The target is RNA polymerase sigma24 factor: MEQLAKRAISGDEQAILSLLEHYEETLYRTAYAYLRNEQDALDAMQELAYRAFKKIHQVKEPAYINTWLVRVLINICLDIKKKRVEYVPDYAEPSYEQKTDFEILDMISGLSEQEQQVIFLKYVEQRTNKEIASVQNIPEGTVKSRVHHALKKLKLLFGQGGTD

The starting design is an 87-residue minibinder: RKPRERFLSPERLEKLLEIFGRLMKDIFKESKEDSEDDGSGSSYSSSEEEFLELAASFFKKFQRFRKYFPEDFSFEEFVREILRRLQ

Folding the sequences together gives this model.
Amino acid sequence: MEQLAKRAISGDEQAILSLLEHYEETLYRTAYAYLRNEQDALDAMQELAYRAFKKIHQVKEPAYINTWLVRVLINICLDIKKKRVEYVPDYAEPSYEQKTDFEILDMISGLSEQEQQVIFLKYVEQRTNKEIASVQNIPEGTVKSRVHHALKKLKLLFGQGGTD
Amino acid sequence: RKPRERFLSPERLEKLLEIFGRLMKDIFKESKEDSEDDGSGSSYSSSEEEFLELAASFFKKFQRFRKYFPEDFSFEEFVREILRRLQ
């Protein structure tokens, strides 16, 4: 992976494509978690590829390439949301193995959007608070606060609804 | 070729349990920190009882994933698996 990342940063187009393919599932899951719409998530993936071809050379360390890709993707997702297109979440039939991640999103739908995003990144994508802060471009203290509030809300939502 | 009766791969079930285990661990940790105020000298409920109530609530939500675990996967097995992941 490090050698592939070095070639991609150097502008090797086949390396860039291979890198995107390697991370495709993780990147798509993240886009879908933000957009809750398959077509928008696919549009975000196409825009990510375009921006990678233009800007991946800006990455200073090959080890940071996943974080950089996710950060760019999240910015794309936020731009798409600004189009003021209201979405009722819809589901194409994803692959059999991807369905569990989408059902987890439904379970946490009682949280705010920002809380859902941080819980998804922390528990489904298994990122540290520091990594989440980097990909969302916010202070780590803000990540910690959002996780804290999200967990308190989840306890209430699950504890109350689960007994009745 | 023919439709077959099947359960999820063990790898997928393991991933779901790992996610739930981490969530429950941290939810329980946050609850404990909030309730550590010096409230009363009365006996507290066992923290294991609070954990089991939370686990029961999670298991109820977990039933939305029932197609991903074996038919004989019970609440007891769910609790046992979650406790294994708390370190």

The site offers a nonpolar surface, including target I104, M107, Y123, L151 and F158, with acidic E103 and D106 on one side and H148 and K155 on the other. The binder meets it with its first two helices. Every structure and binding outcome here comes from computation, and none has been measured. All mutations are in the binder, and each variant is made from and compared with the best design so far, called the reference.

What do E to W at position 18, F to W at position 20 and R to E at position 22 do to binding? They leave predicted binding about the same, and the reference stays. Binder W20 and E22 keep their predecessors' contacts with target M107 and Y123, while W18 leans more fully on target Q126. The added aromatic surface brings no net benefit in this combination.

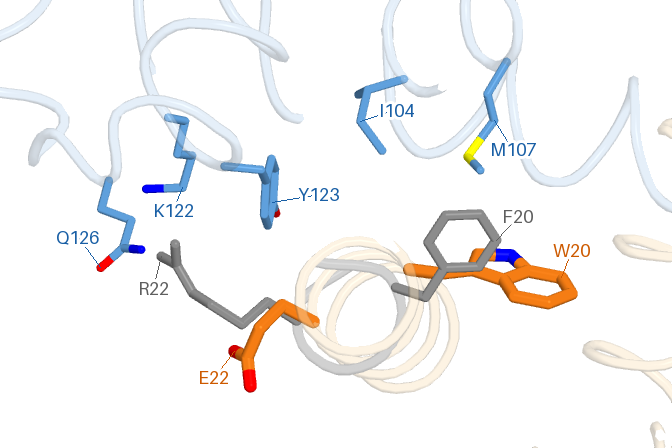
R to E at position 22 and F to W at position 20 near target M107 and Y123, with old side chains gray, new ones orange and target residues blue. In every panel, a dashed line is a polar contact in that particular model; the text counts only contacts that most of the models share.

How should a variant with L to F at position 23 and Y to E at position 68 rank? Below the reference in predicted binding, with no reliable placement on the target. Binder L23 rests against target Y123, whereas Y68 only grazes target Y96 and E103. Crowding by the larger ring at 23 is plausible, but neither mutation is tested alone.

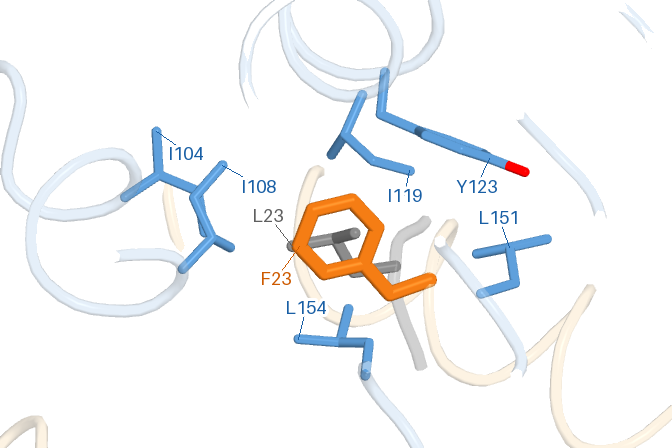
L to F at position 23 among target I119, Y123, L151 and L154.

Is binding up, down or flat after K to R at position 67? Flat, by prediction, so lysine stays. Neither side chain holds a contact with the target from this loop, and the positive charge is conserved.

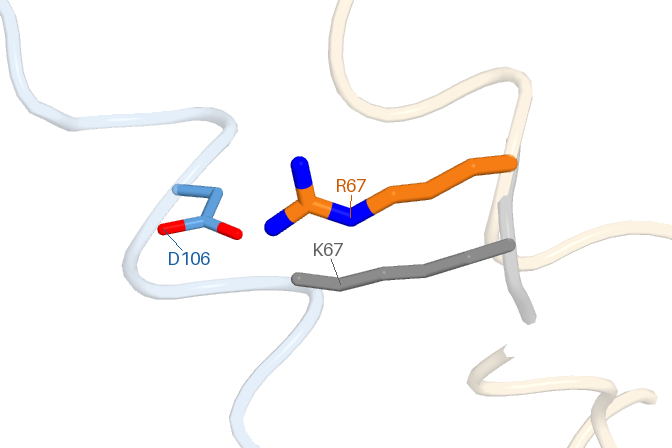
K to R at position 67 near target D106, with the old binder overlaid on the new pose.

What happens to affinity with F to L at position 20? Predicted affinity rises, and this variant becomes the reference. Leucine touches target M107 just as phenylalanine does, but binder R12 gains contact with target Q98, a hydrogen bond to the T100 backbone and a salt bridge with E103. Since tryptophan brings no evident gain here, a smaller nonpolar side chain may let the helix seat better.

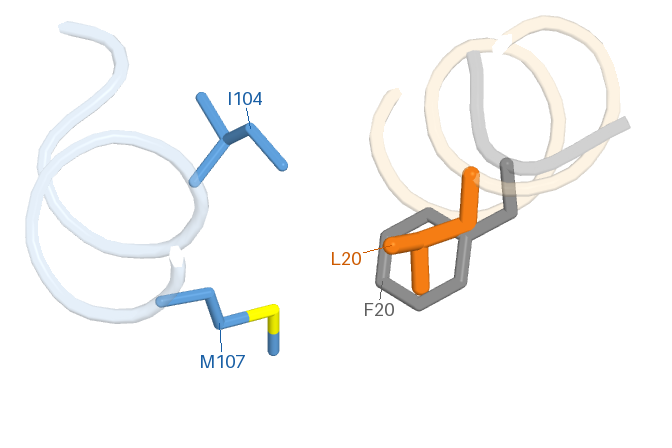
F to L at position 20 beside target I104 and M107.

What do K to R at position 15 and E to N at position 30 do to binding? They enhance predicted binding, and both carry forward. Binder R15 keeps the salt bridge to target D101 and now lies against target R29 despite their like charges. The shorter, neutral N30 retains the contacts with target H148 and L151 and adds a hydrogen bond to the H148 backbone, perhaps because an amide can donate as well as accept. Either mutation could be responsible.

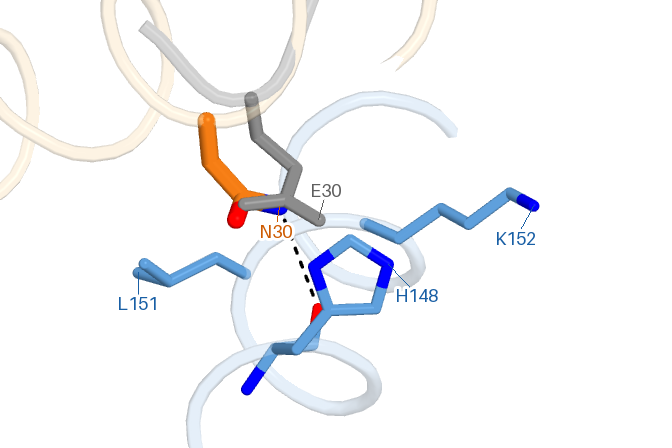
E to N at position 30 beside target H148, L151 and K152.

Where does a variant with I to L at position 19, R to H at position 22 and K to E at position 61 rank? Far below the reference in modelled binding. Binder L19 keeps target V124 but loses I104, and H22 gives up arginine's hydrogen bond to the target Y123 backbone. Position 61 trades target G161 for F158. A loosened first helix may explain much of the drop.

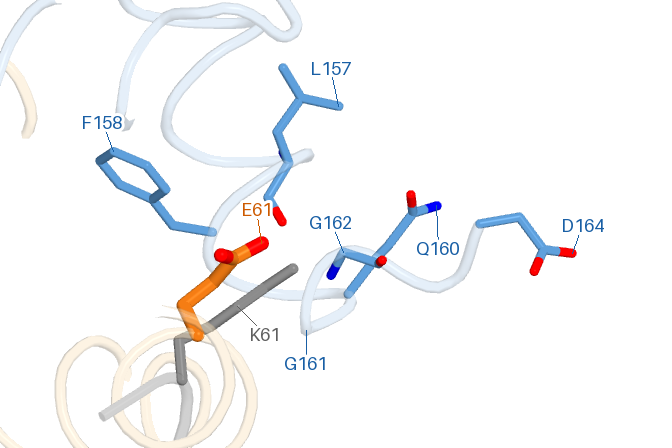
K to E at position 61 near target F158 and G161.

Up, down or flat: where does binding go after R to P at position 12, L to Y at position 16 and L to K at position 23? Sharply down in the prediction, with no dependable bound arrangement. In the reference, R12 bonds to the target's loop backbone and E103, L16 touches target E103, I104 and M107, and L23 nestles among target I119, Y123 and L154. Proline cannot supply those bonds, tyrosine adds bulk and lysine brings charge to a nonpolar patch, so each could contribute.

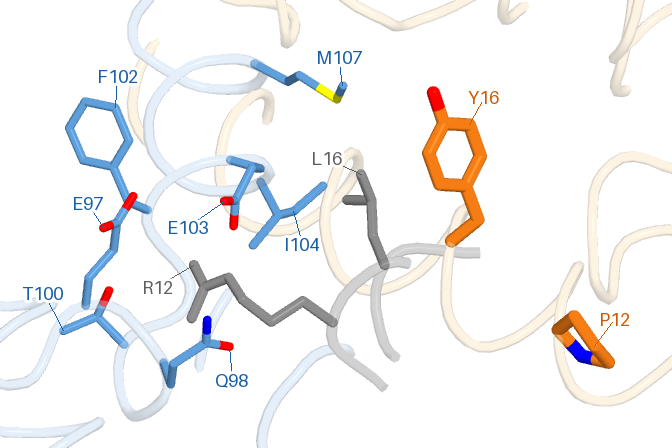
R to P at position 12 and L to Y at position 16, overlaid on the earlier pose near target E97, E103 and I104.

How does affinity respond to E to K at position 53, A to R at position 56 and F to M at position 65? Computed affinity rises, giving a new reference. Flexible M65 lies against target F102, E103 and D106, whereas F65 meets M107. Binder K53 only brushes target G159, and R56 has no lasting contact. Elsewhere, binder E50 gains a salt bridge to target K155, and R22 a hydrogen bond to target Q126. Repacking and altered charge may both matter.

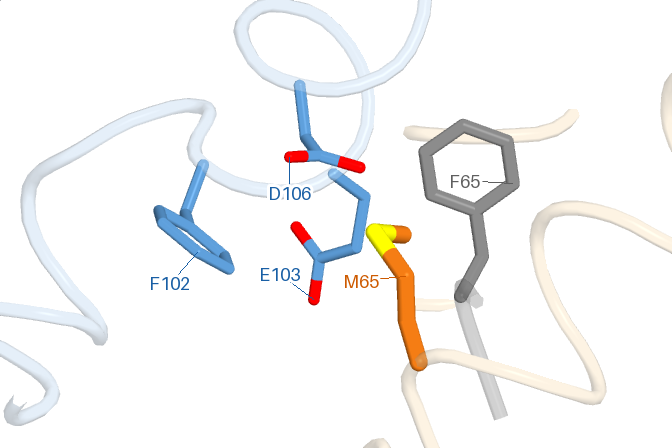
F to M at position 65 near target F102, E103 and D106, with the old binder overlaid on the new pose.

What do L to K at position 16, I to V at position 19 and E to W at position 50 do to binding? They greatly impair predicted binding. Binder K16 exchanges nonpolar contact with target I104 for a salt bridge to D101, V19 adds target Y123, and W50 replaces the salt bridge to target K155 with packing and a backbone hydrogen bond. The binder shifts, and its R12, L20 and L23 each lose a contact. The new interactions apparently cannot repay those losses.

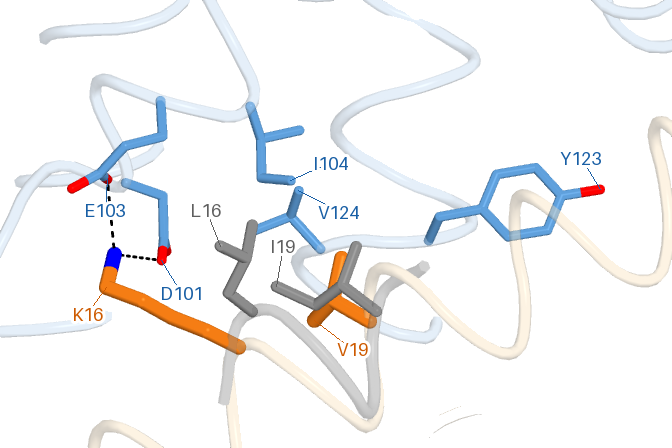
I to V at position 19 and L to K at position 16 near target D101, I104 and V124.

How should a variant with I to D at position 27 and M to T at position 65 rank? Far below the reference, by prediction, and without a trustworthy pose. Binder I27 lies against target L151 and K155, where aspartate would probably pay heavily for shedding water. Threonine may also be too short to reach methionine's partners.

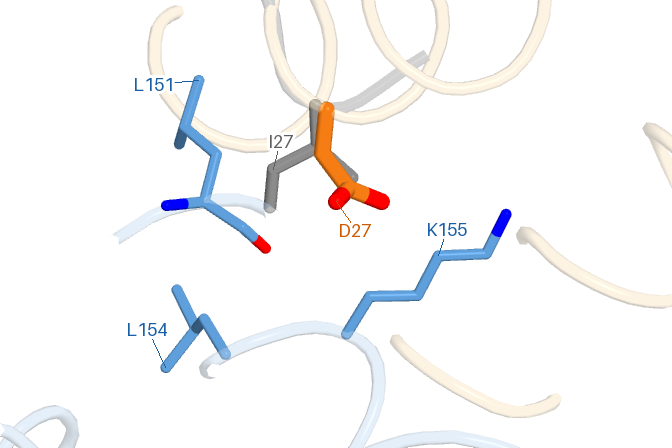
I to D at position 27 beside target L151, L154 and K155.

Is binding up, down or flat after K to L at position 32, S to G at position 57 and K to E at position 60? Up, as modelled, and all three join the reference. Position 32 stays off the target and position 60 only skims its tail, while G57 loses serine's hydrogen bond to the target F158 backbone. Binder L54 gains target G159, but the contacts do not readily explain the improvement.

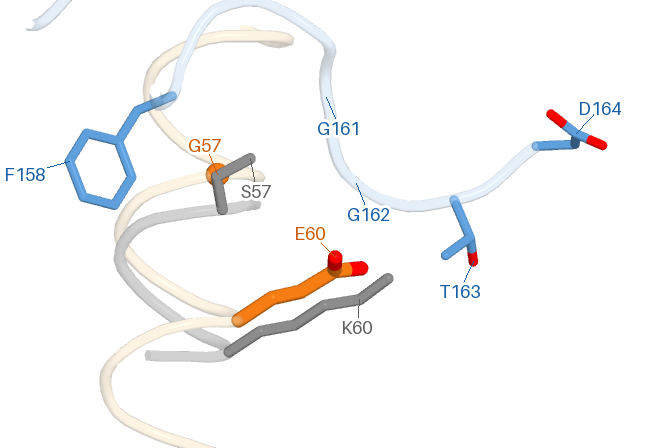
S to G at position 57 and K to E at position 60 near target F158, G161 and G162.

What happens to affinity with R to E at position 12 and V to L at position 79? Predicted affinity falls steeply. Binder E12 touches target T100 but loses arginine's hydrogen bond to the E97 backbone and its salt bridge with E103. Position 79 has no stable target contact either way, so charge reversal beside acidic target residues is the likelier cause.

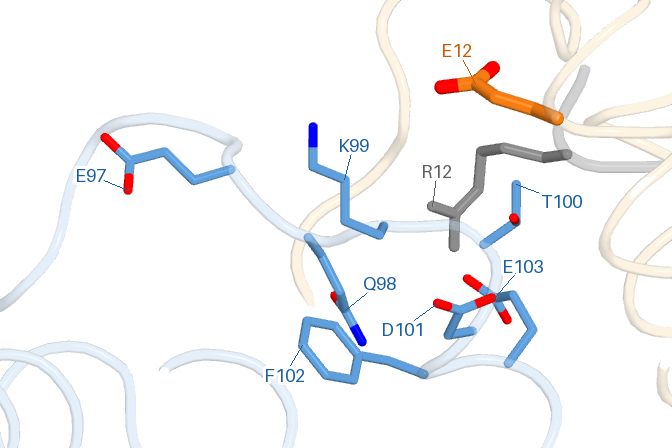
R to E at position 12 near target E97, T100 and E103.

What does R to E at position 12 do when joined by M to I at position 24 and F to V at position 62? The combination impairs predicted binding. Binder E12 now holds no target contact, position 24 remains outside the interface, and V62 keeps target M107 but loses E103. Suspicion again falls on losing R12, although that mutation is never isolated.

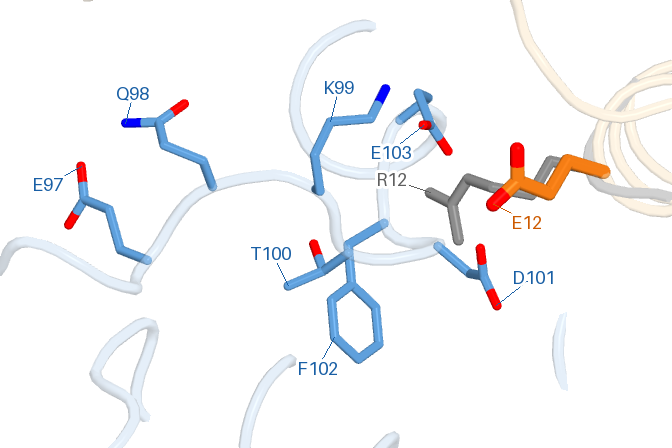
R to E at position 12 beside the target stretch from E97 to E103.

Where does F to W at position 62 rank on its own? Below the reference in computed binding. Binder F62 sits against target E103 and M107, and tryptophan maintains neither contact, suggesting that the larger ring does not fit.

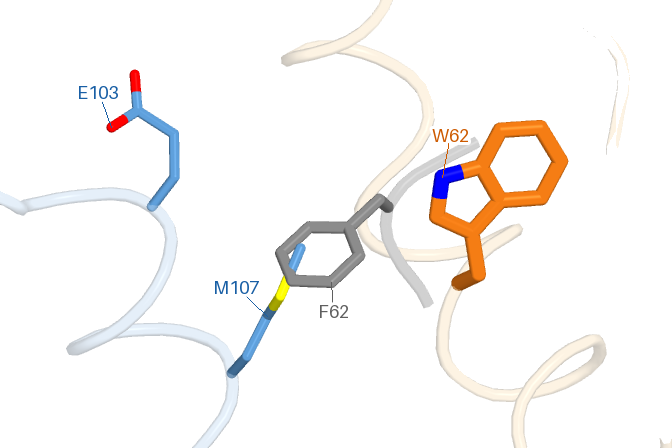
F to W at position 62 beside target E103 and M107.

Does binding go up, go down or stay flat after I to A at position 19 and L to D at position 20? Far down, by prediction, with no convincing complex. Together, binder I19 and L20 cover target I104, M107 and V124. Shrinking one and charging the other probably dismantles this hydrophobic patch.

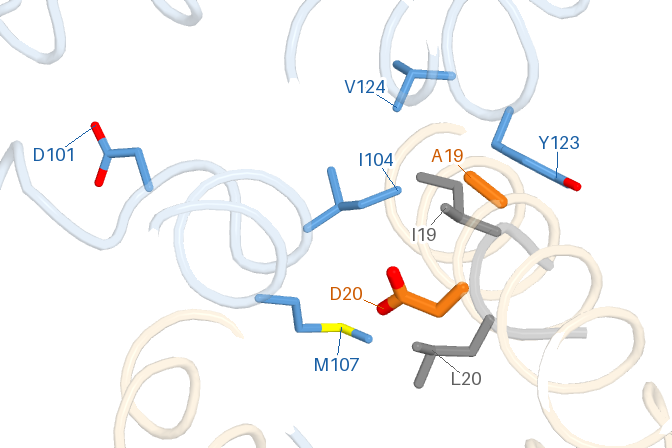
I to A at position 19 and L to D at position 20 near target I104, M107 and V124.

What becomes of affinity with K to M at position 53? Predicted affinity holds about steady, and lysine stays. Both side chains merely graze target F158, G159 and G161, so a positive charge here seems to matter little.

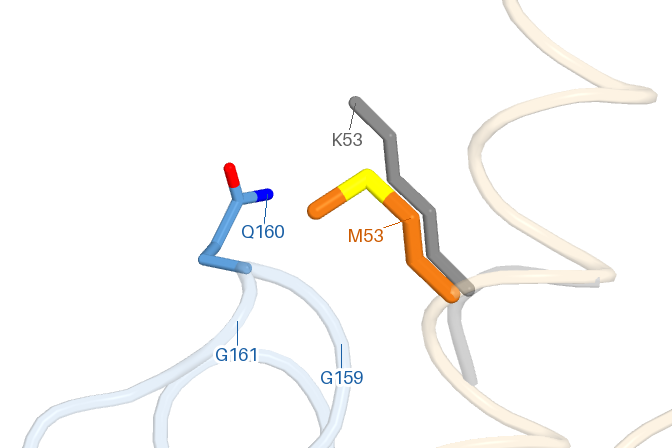
K to M at position 53 near target G159, Q160 and G161.

What does D to L at position 26 do to binding? It severely impairs modelled binding. Leucine still touches target Y123 but cannot make aspartate's hydrogen bond to it. Because this mutation stands alone, it strongly suggests that the tyrosine needs a polar partner here.

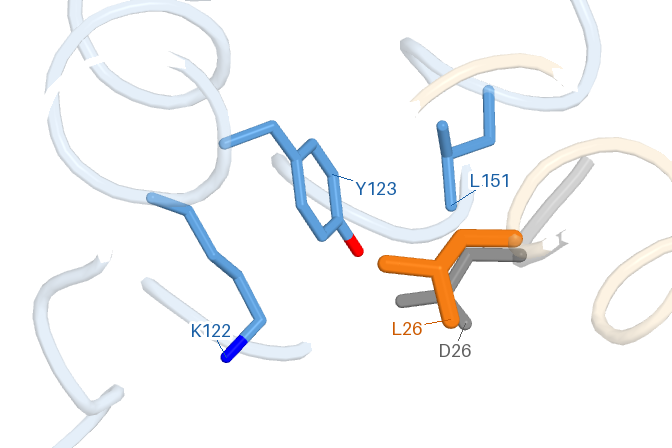
D to L at position 26 beside target K122, Y123 and L151.

The best design is the one that introduces L32, G57 and E60, having inherited R15, L20, N30, K53, R56 and M65. Its predicted binding is far better than the starting design's, and its interface is modelled with confidence.

Its sequence is: RKPRERFLSPERLERLLEILGRLMKDIFKNSLEDSEDDGSGSSYSSSEEEFLKLARGFFEKFQRMRKYFPEDFSFEEFVREILRRLQ

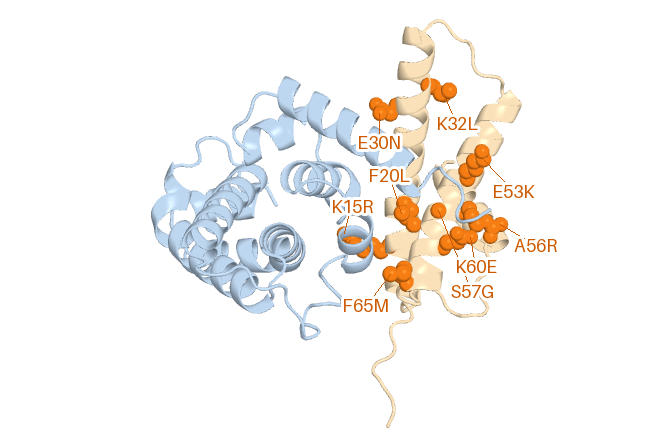
The final complex, with the target pale blue, the binder pale orange and side chains that differ from the start as orange spheres.

What, then, does this target want? The predictions favor an aliphatic stripe on the binder's first helix, with L16, I19 and L20 around target I104, and L23 and I27 against target Y123, L151 and L154. Polar partners border it: R12 for target E97 and E103, R15 for D101, R22 and D26 for Y123, and N30 for H148. On the second helix, they favor E50 opposite target K155, and nonpolar L54, F58 and F62 across target F158 and M107.

Single mutations give the clearest predicted preferences: leucine over phenylalanine at 20, aspartate over leucine at 26, and phenylalanine over tryptophan at 62. The combined variants argue, less directly, against putting charge into the aliphatic stripe or an acid at position 12.